User: How does this 74-residue minibinder sit on its target, the UPF0145 protein CCO02nite_06850 from Cellulomonas composti?

Target: MDDVAFLVSTMNDAPGYRVDAILGEVTGLTVRTRHIGVQFGAGLKSIVGGELRGLTQQLQESRDEAMQRLVQQAQLRGANAVLAMRFDGNDLGNGYQEVVAYGTAVVISQV

Starting design: QSLKEFIQEVAGLSEEEAAEALKRNPEAFKKVVNIILGVDDDDELADIVFKAFQNPNYRRLQRVLIQLIKRLAQ

Predicted starting complex, target first:
């Protein structure tokens, strides 16, 4: 049938695809500490050329984890795509931060 | 099995009722948060999340947590 890999997009539609079903909102949540003294120190060990490799890697891991959880929720509902995907983040205090990924789980097929 | 029964009860409630049940049961809430976030008995993290859950400025977090709890019940 379709060879559609699982698609995650920030667009409200999927050009080249038809939306066959809207399955509702899905989310992925992470909460992590960002105590600057500890994390900053660990990240600085790998910095070369002006980028804080530890901090960059932590941010990538938080976003990747939230996205992975989002996709898992969508797949459990039978989706093959998530549209209108957004990230949001909030400071919860005491160096803790949440990252949420959210979007609309859908079934799409190629036109 | 008290925690599992609590999760099932919350999943059968409206969002408003679920939020109230969770606020009234801080120890159960914190255990569920550890499960949802995949951490092993992190009381400090669970306390921070519980305080945020009670704050109306974090309405999105409240809704997301209730949704994830309902998924645990399935």
């Amino acid at each position: 049938m379709d060879d559609v890999a699982f698609l995650v997009s920030t667009m409200n539609d999927a050009p080249g695809y038809r939306v066959d079903a809207i399955l509702g909102e899905v989310t992925g949540l992470t909460v992590r500490t960002r105590h600057i003294g500890v994390q900053f120190g660990a990240g600085l060990k790998s910095i070369v050329g002006g980028e804080l490799r530890g901090l960059t890697q932590q941010l990538q891991e938080s976003r990747d984890e939230a996205m992975q959880r989002l996709v898992q929720q969508a797949q459990l509902r039978g989706a093959n795509a998530v549209l209108a995907m957004r990230f949001d983040g909030n400071d919860l205090g005491n160096g803790y931060q949440e990252v949420v990924a959210y979007g609309t789980a859908v079934v799409i097929s190629q036109v | 099995q008290s925690l599992k029964e609590f999760i099932q009860e919350v999943a059968g409630l409206s969002e408003e009722e679920a939020a109230e049940a969770l606020k009234r049961n801080p120890e159960a809430f914190k255990k569920v948060v550890n499960i949802i976030l995949g951490v092993d008995d992190d009381d400090e993290l669970a306390d921070i999340v519980f305080k945020a859950f009670q704050n109306p400025n974090y309405r999105r977090l409240q809704r997301v947590l209730i949704q994830l709890i309902k998924r645990l019940a399935q």

Expert: All structures and binding changes here come from computation, not experiment. The binder lays helices 3, 4 and 5 against the target's strands. Its L37, L45, I48 and L61 cover a largely hydrophobic patch around target L29, V31, L92 and Y96, while its loop residue Y58 hydrogen-bonds to the backbone of target D91. Edits are made to the template, the best binder so far.

User: What do I36K, I48V and Y58H do?

Expert: They are predicted to diminish binding sharply. In the template, I48 touches target L92, N94 and Y96, Y58 rests on target N90 and L92, and I36 grazes target R69. Shrinking two packing residues may be costly, but the variant has no reliable pose to show it.

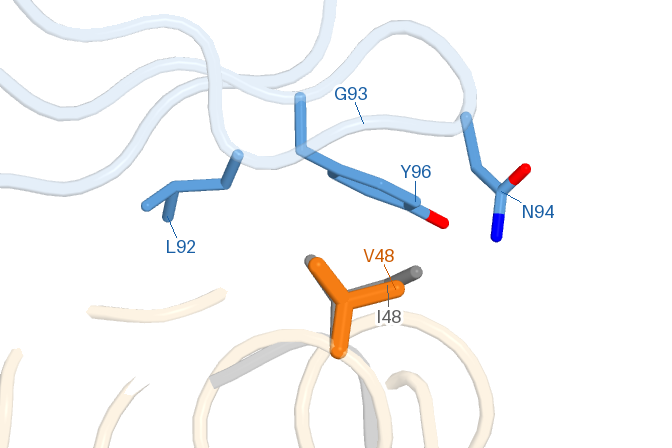
I48V, with the old side chain gray, the new one orange, and target L92, N94 and Y96 blue. Only one of the repeated predictions is pictured each time, with dashes for its possible hydrogen bonds; a bond that most other predictions lack is treated as absent in the text.

User: And L68N alone?

Expert: It is predicted to destabilize the complex greatly. L68, in helix 5, lies against target L29. Asparagine's placement is uncertain, but a polar amide plausibly cannot replace that hydrophobic contact in this template.

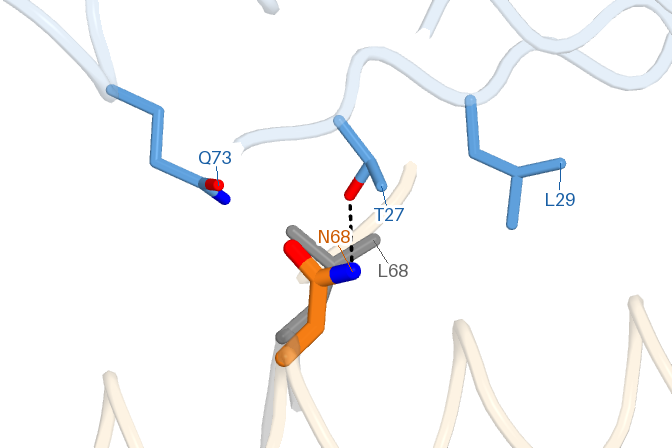
L68N beside target T27, L29 and Q73.

User: What about L37M, V49E and Q67E?

Expert: Predicted binding is much diminished, with no dependable pose. L37 and V49 both meet target V31, and Q67 hydrogen-bonds to target T27. A carboxylate beside valine could be unfavorable, though no edit is isolated.

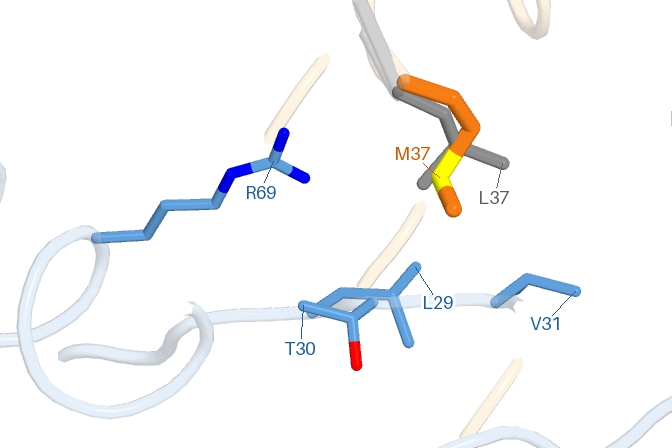
L37M overlaid on the template's pose, with target L29, T30, V31 and R69.

User: How does L61F fare?

Expert: It is predicted to boost binding greatly and joins the template. In helix 5, leucine reached only target L29; phenylalanine also reaches target V31, L92 and E98, so the broad ring probably fills the space better. Binder R60 trades contact with target Y102 for a salt bridge to target E98, while binder V64 and Q67 release target T27.

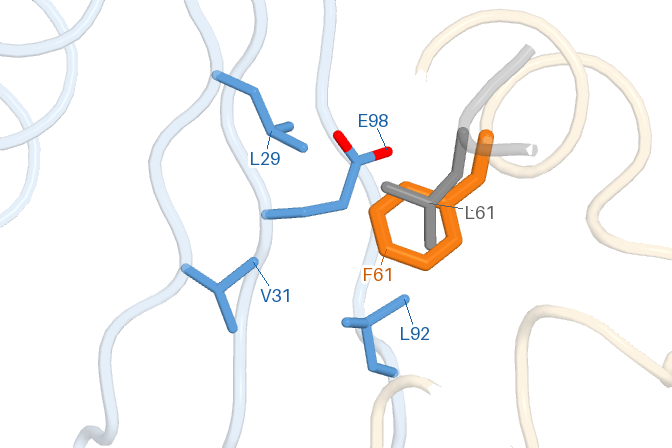
L61F among target L29, V31, L92 and E98.

User: What happens with L37I, L45F and L68M?

Expert: The trio is predicted to destabilize the complex severely. These leucines cover target L29, V31 and Y96. Every replacement is hydrophobic, which suggests shape matters too, but the new contacts are unresolved.

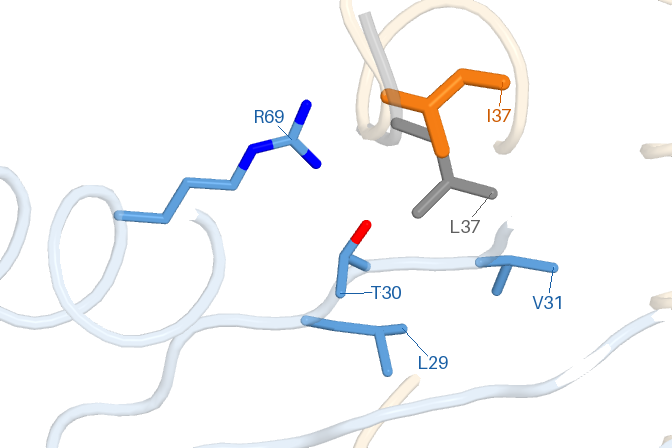
L37I overlaid on the template's pose, near target L29, V31 and R69.

User: And E44D, F61L and L68T?

Expert: They are predicted to diminish binding heavily, leaving no trustworthy pose. Removing the F61 ring probably contributes, although E44's contact with target Y96 and L68's with target L29 are also at stake.

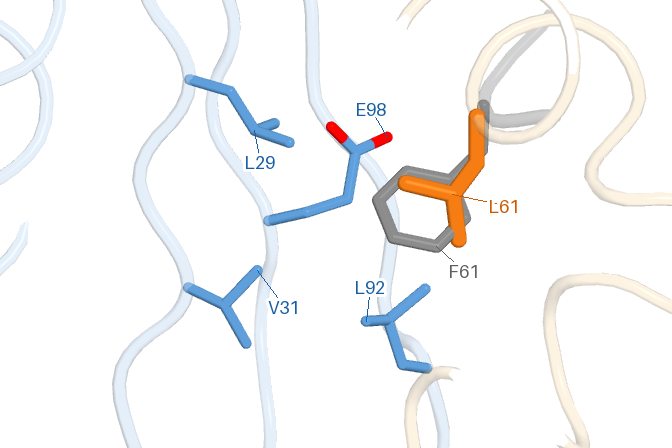
F61L overlaid on the template's pose, with target L29, V31, L92 and E98.

User: What of L37E, L45M and I48M?

Expert: Strong destabilization of the complex is predicted. Glutamate would bring charge where L37 covers target L29 and V31, and flexible methionines may fit target Y96 less snugly. Without a settled pose, both ideas remain tentative.

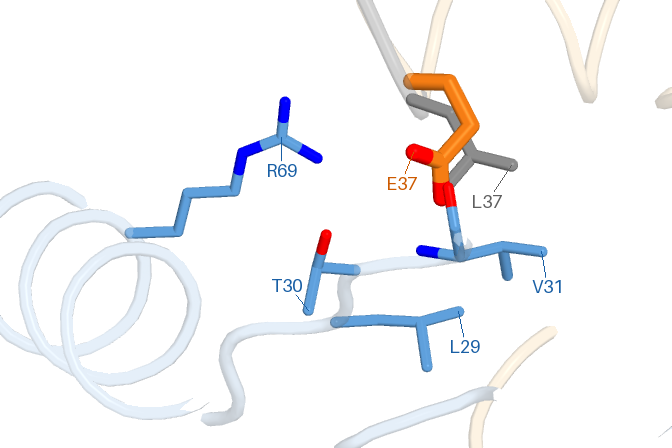
L37E overlaid on the template's pose, beside target L29, V31 and R69.

User: How about D43E, I48V and L68N?

Expert: This design is predicted to stabilize the complex and becomes the template. V48 keeps isoleucine's partners, target L92, N94 and Y96. N68 exchanges packing against target L29 for a hydrogen bond to target T27, and position 43 has no lasting contact either way. Binder A52 now meets target L92, and binder I36 gains a backbone hydrogen bond to target R69. Since L68N alone fared badly, its effect seems to depend on the surrounding sequence.

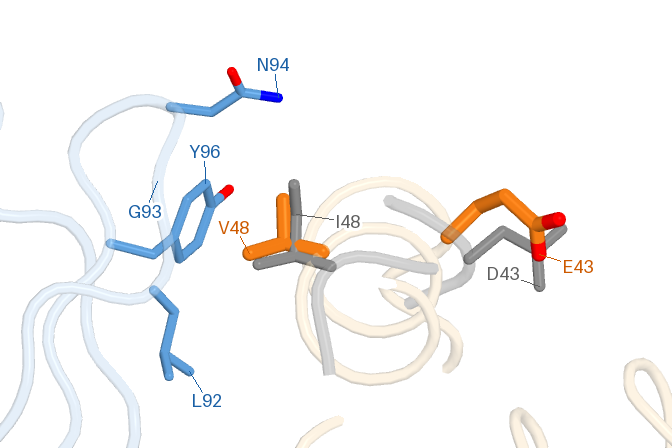
I48V and D43E, with target L92, N94 and Y96.

User: What does L37I do by itself?

Expert: It is predicted to diminish binding. Isoleucine retains target L29, V31 and the backbone bond to target R69, but loses target T30, while binder F61 slips off target V31. Branching close to the backbone may suit this helix 3 site less well.

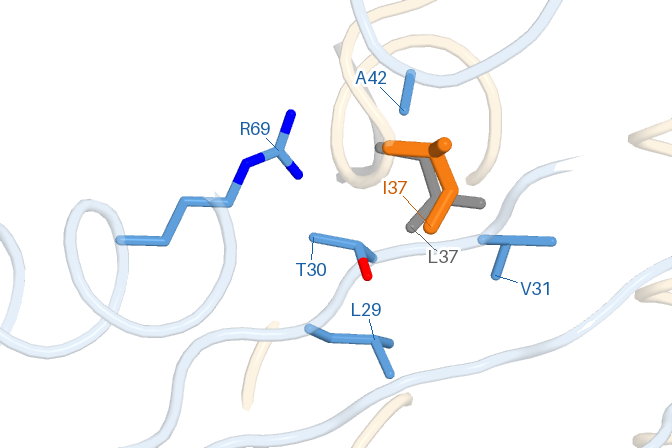
L37I with target L29, T30, V31 and R69.

User: And D41G, L45K and Y58H?

Expert: Together they are predicted to destabilize the complex markedly. H58 hydrogen-bonds to target N90 instead of the D91 backbone, K45 adds a bond to the backbone of target V31, and position 41 stays off the interface. Binder E44 loses its bond to target Y96, and binder V48 leaves target L92. These losses may outweigh the new bonds.

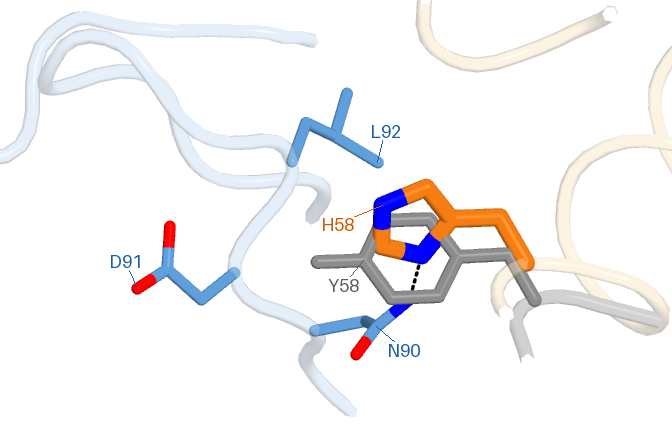
Y58H beside target N90, D91 and L92.

User: What about V39S, L45K and Q62R?

Expert: They are predicted to boost binding, and all carry forward. K45, in helix 4, preserves leucine's packing against target V31 and Y96 and hydrogen-bonds to that valine's backbone. Lysine's hydrocarbon stem and amine tip suit this double role. Positions 39 and 62 make no persistent contact before or after, but K45 cannot take sole credit, especially as the previous design had it too.

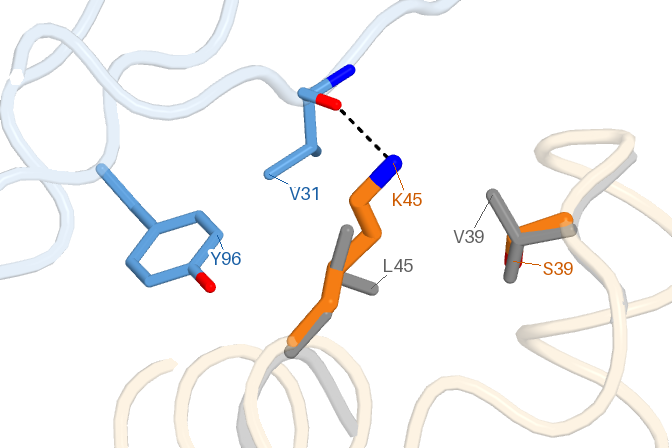
L45K and V39S, with target V31 and Y96.

User: How do I36K, D40E and Y58H fare?

Expert: Binding is predicted to diminish steeply. H58 still touches target L92 but lacks tyrosine's bond to target D91, and K36 loses the backbone bond to target R69. Position 40 remains out of contact, so the missing bonds are a plausible cause.

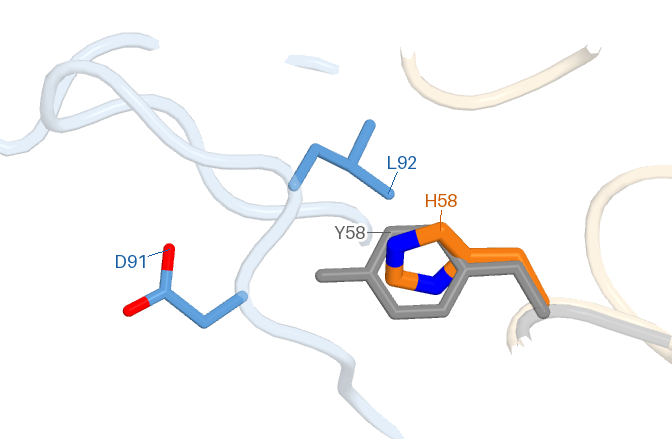
Y58H near target D91 and L92.

User: What does R60F do?

Expert: It is predicted to destabilize the complex. R60, in helix 5, forms salt bridges with target D88 and E98. Phenylalanine instead lies against target D88, V100 and Y102, and that packing apparently cannot repay the lost charge pairing.

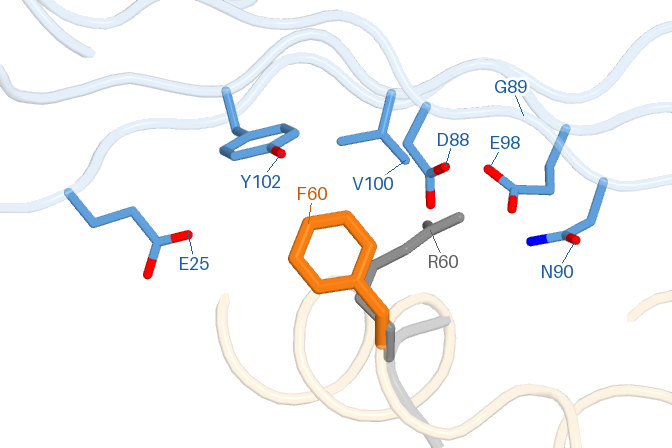
R60F among target D88, E98, V100 and Y102.

User: And V48I, F61L and N68A?

Expert: These are predicted to diminish binding greatly. No clear pose emerges, but leucine lacks F61's reach, and alanine cannot make N68's hydrogen bonds to target T27 and Q73. Either could contribute, as could the extra bulk at position 48.

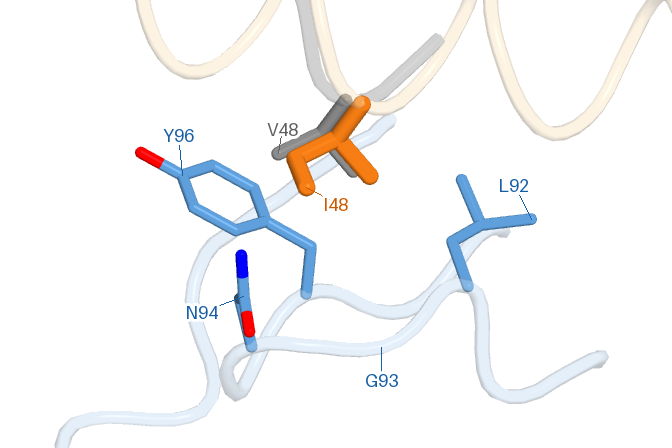
V48I beside target L92, N94 and Y96.

User: What happens with V32A, I36K and Y58H?

Expert: The complex is predicted to be strongly destabilized. K36 again gives up the bond to target R69, while H58 leaves target D91 and L92 to bond with target N90. Position 32 has no stable contact, so suspicion falls on the recurring pair.

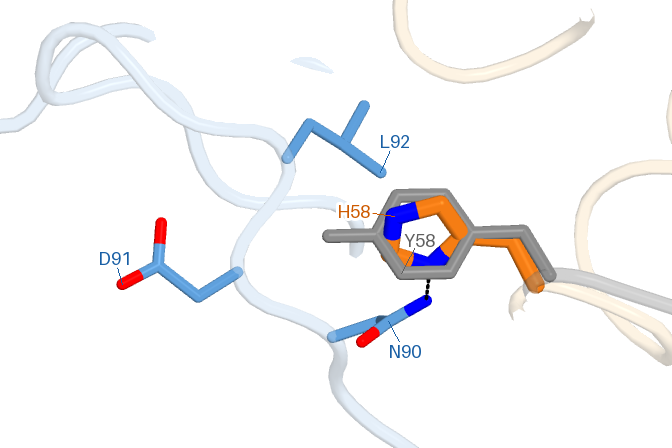
Y58H with target N90, D91 and L92.

User: How about E44D, Y58K and Q67Y?

Expert: They are predicted to diminish binding substantially. The shorter D44 scarcely reaches target Y96, losing glutamate's hydrogen bond. K58 keeps tyrosine's links to target D91 and L92, and Y67 leans on target E25, which glutamine only brushed. The contacts point toward position 44 without proving it responsible.

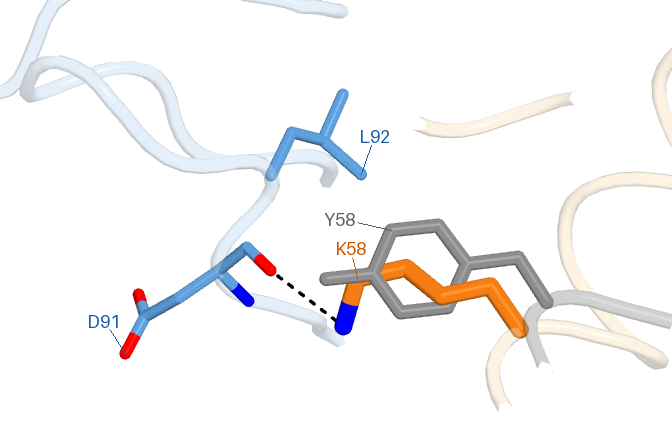
Y58K beside target D91 and L92.

User: What of E44W, K45Y and F61K?

Expert: This set is predicted to destabilize the complex severely, and its pose is uncertain. Two bulky rings might crowd target Y96, which E44 and K45 both touch, and K61 would put charge against target L29 and L92.

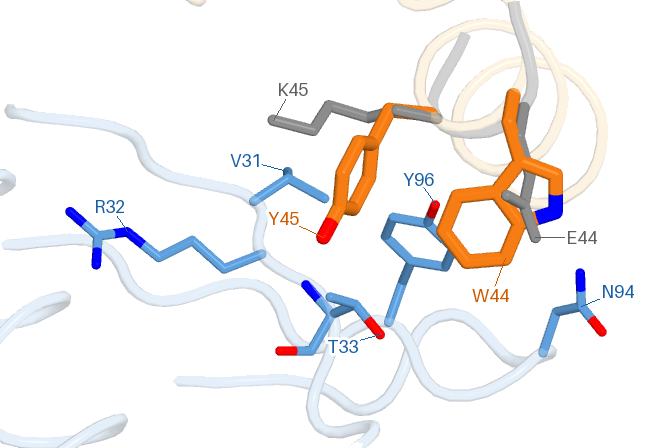
K45Y and E44W overlaid on the template's pose, near target V31, N94 and Y96.

User: And G38T, R63A and R71D?

Expert: Predicted binding is greatly diminished, with no reliable placement. Alanine removes R63's salt bridge to target E25, and threonine may strain the loop at G38. Aspartate could relieve R71's repulsion from target R77, but might forfeit its packing against target Q73.

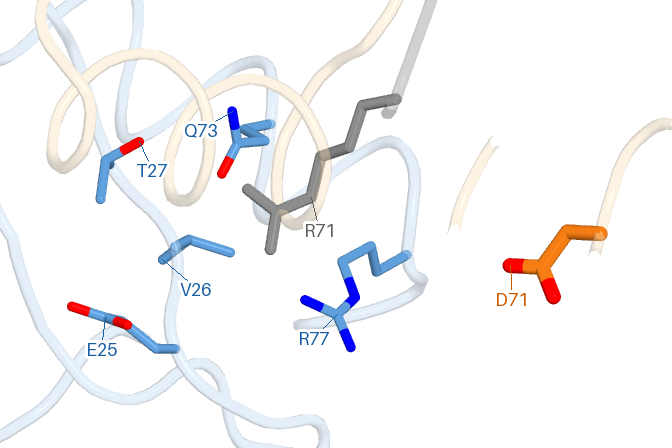
R71D overlaid on the template's pose, with target E25, Q73 and R77.

User: What do A52M, R60M and R71Q do?

Expert: They are predicted to destabilize the complex sharply. M60 cannot form salt bridges with target D88 and E98, M52 may be too large beside target L92, and Q71 alters the side chain facing target Q73. The new contacts are too uncertain to separate these explanations.

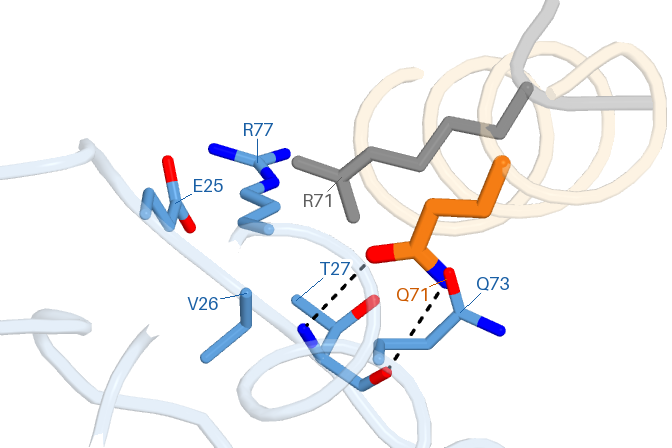
R71Q near target E25, Q73 and R77.

User: Which design is best overall?

Expert: The one carrying V39S, D43E, L45K, I48V, L61F, Q62R and L68N, which together are predicted to boost binding greatly over the start, with a confidently modelled interface.

Final design: QSLKEFIQEVAGLSEEEAAEALKRNPEAFKKVVNIILGSDDDEEKADVVFKAFQNPNYRRFRRVLIQNIKRLAQ

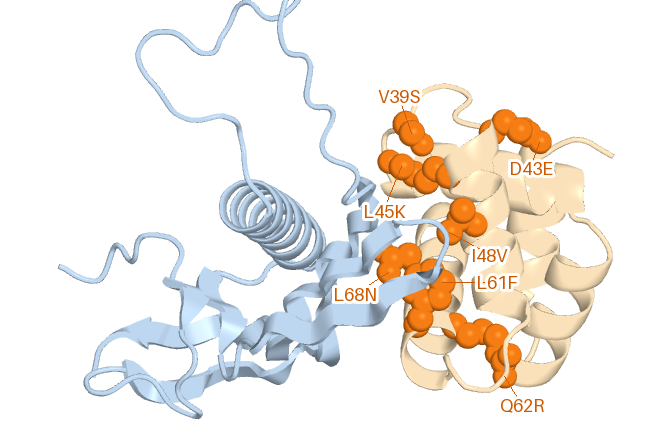
The final complex, with the target pale blue, the binder pale orange, and side chains differing from the start as orange spheres.

User: What does this target want from a binder?

Expert: The predictions favor a closely fitted hydrophobic center over target L29, V31 and L92. Single edits support phenylalanine over leucine at binder position 61, leucine over isoleucine at 37, and arginine over phenylalanine at 60, facing the target's acidic D88 and E98.

Evidence elsewhere comes mostly from grouped edits. It favors compact V48 and A52 against target L92, ringed by polar links: E44 to target Y96, K45 to the target V31 backbone, Y58 to the target D91 backbone, I36's backbone to target R69, and R63 to target E25. Binder N68 can bond to target T27 and Q73, but appears to need a suitable background.

The predictions discourage charge in the hydrophobic center, neutralizing R60, and combinations containing I36K or Y58H. Even a swap between similar hydrophobic side chains can diminish predicted binding here.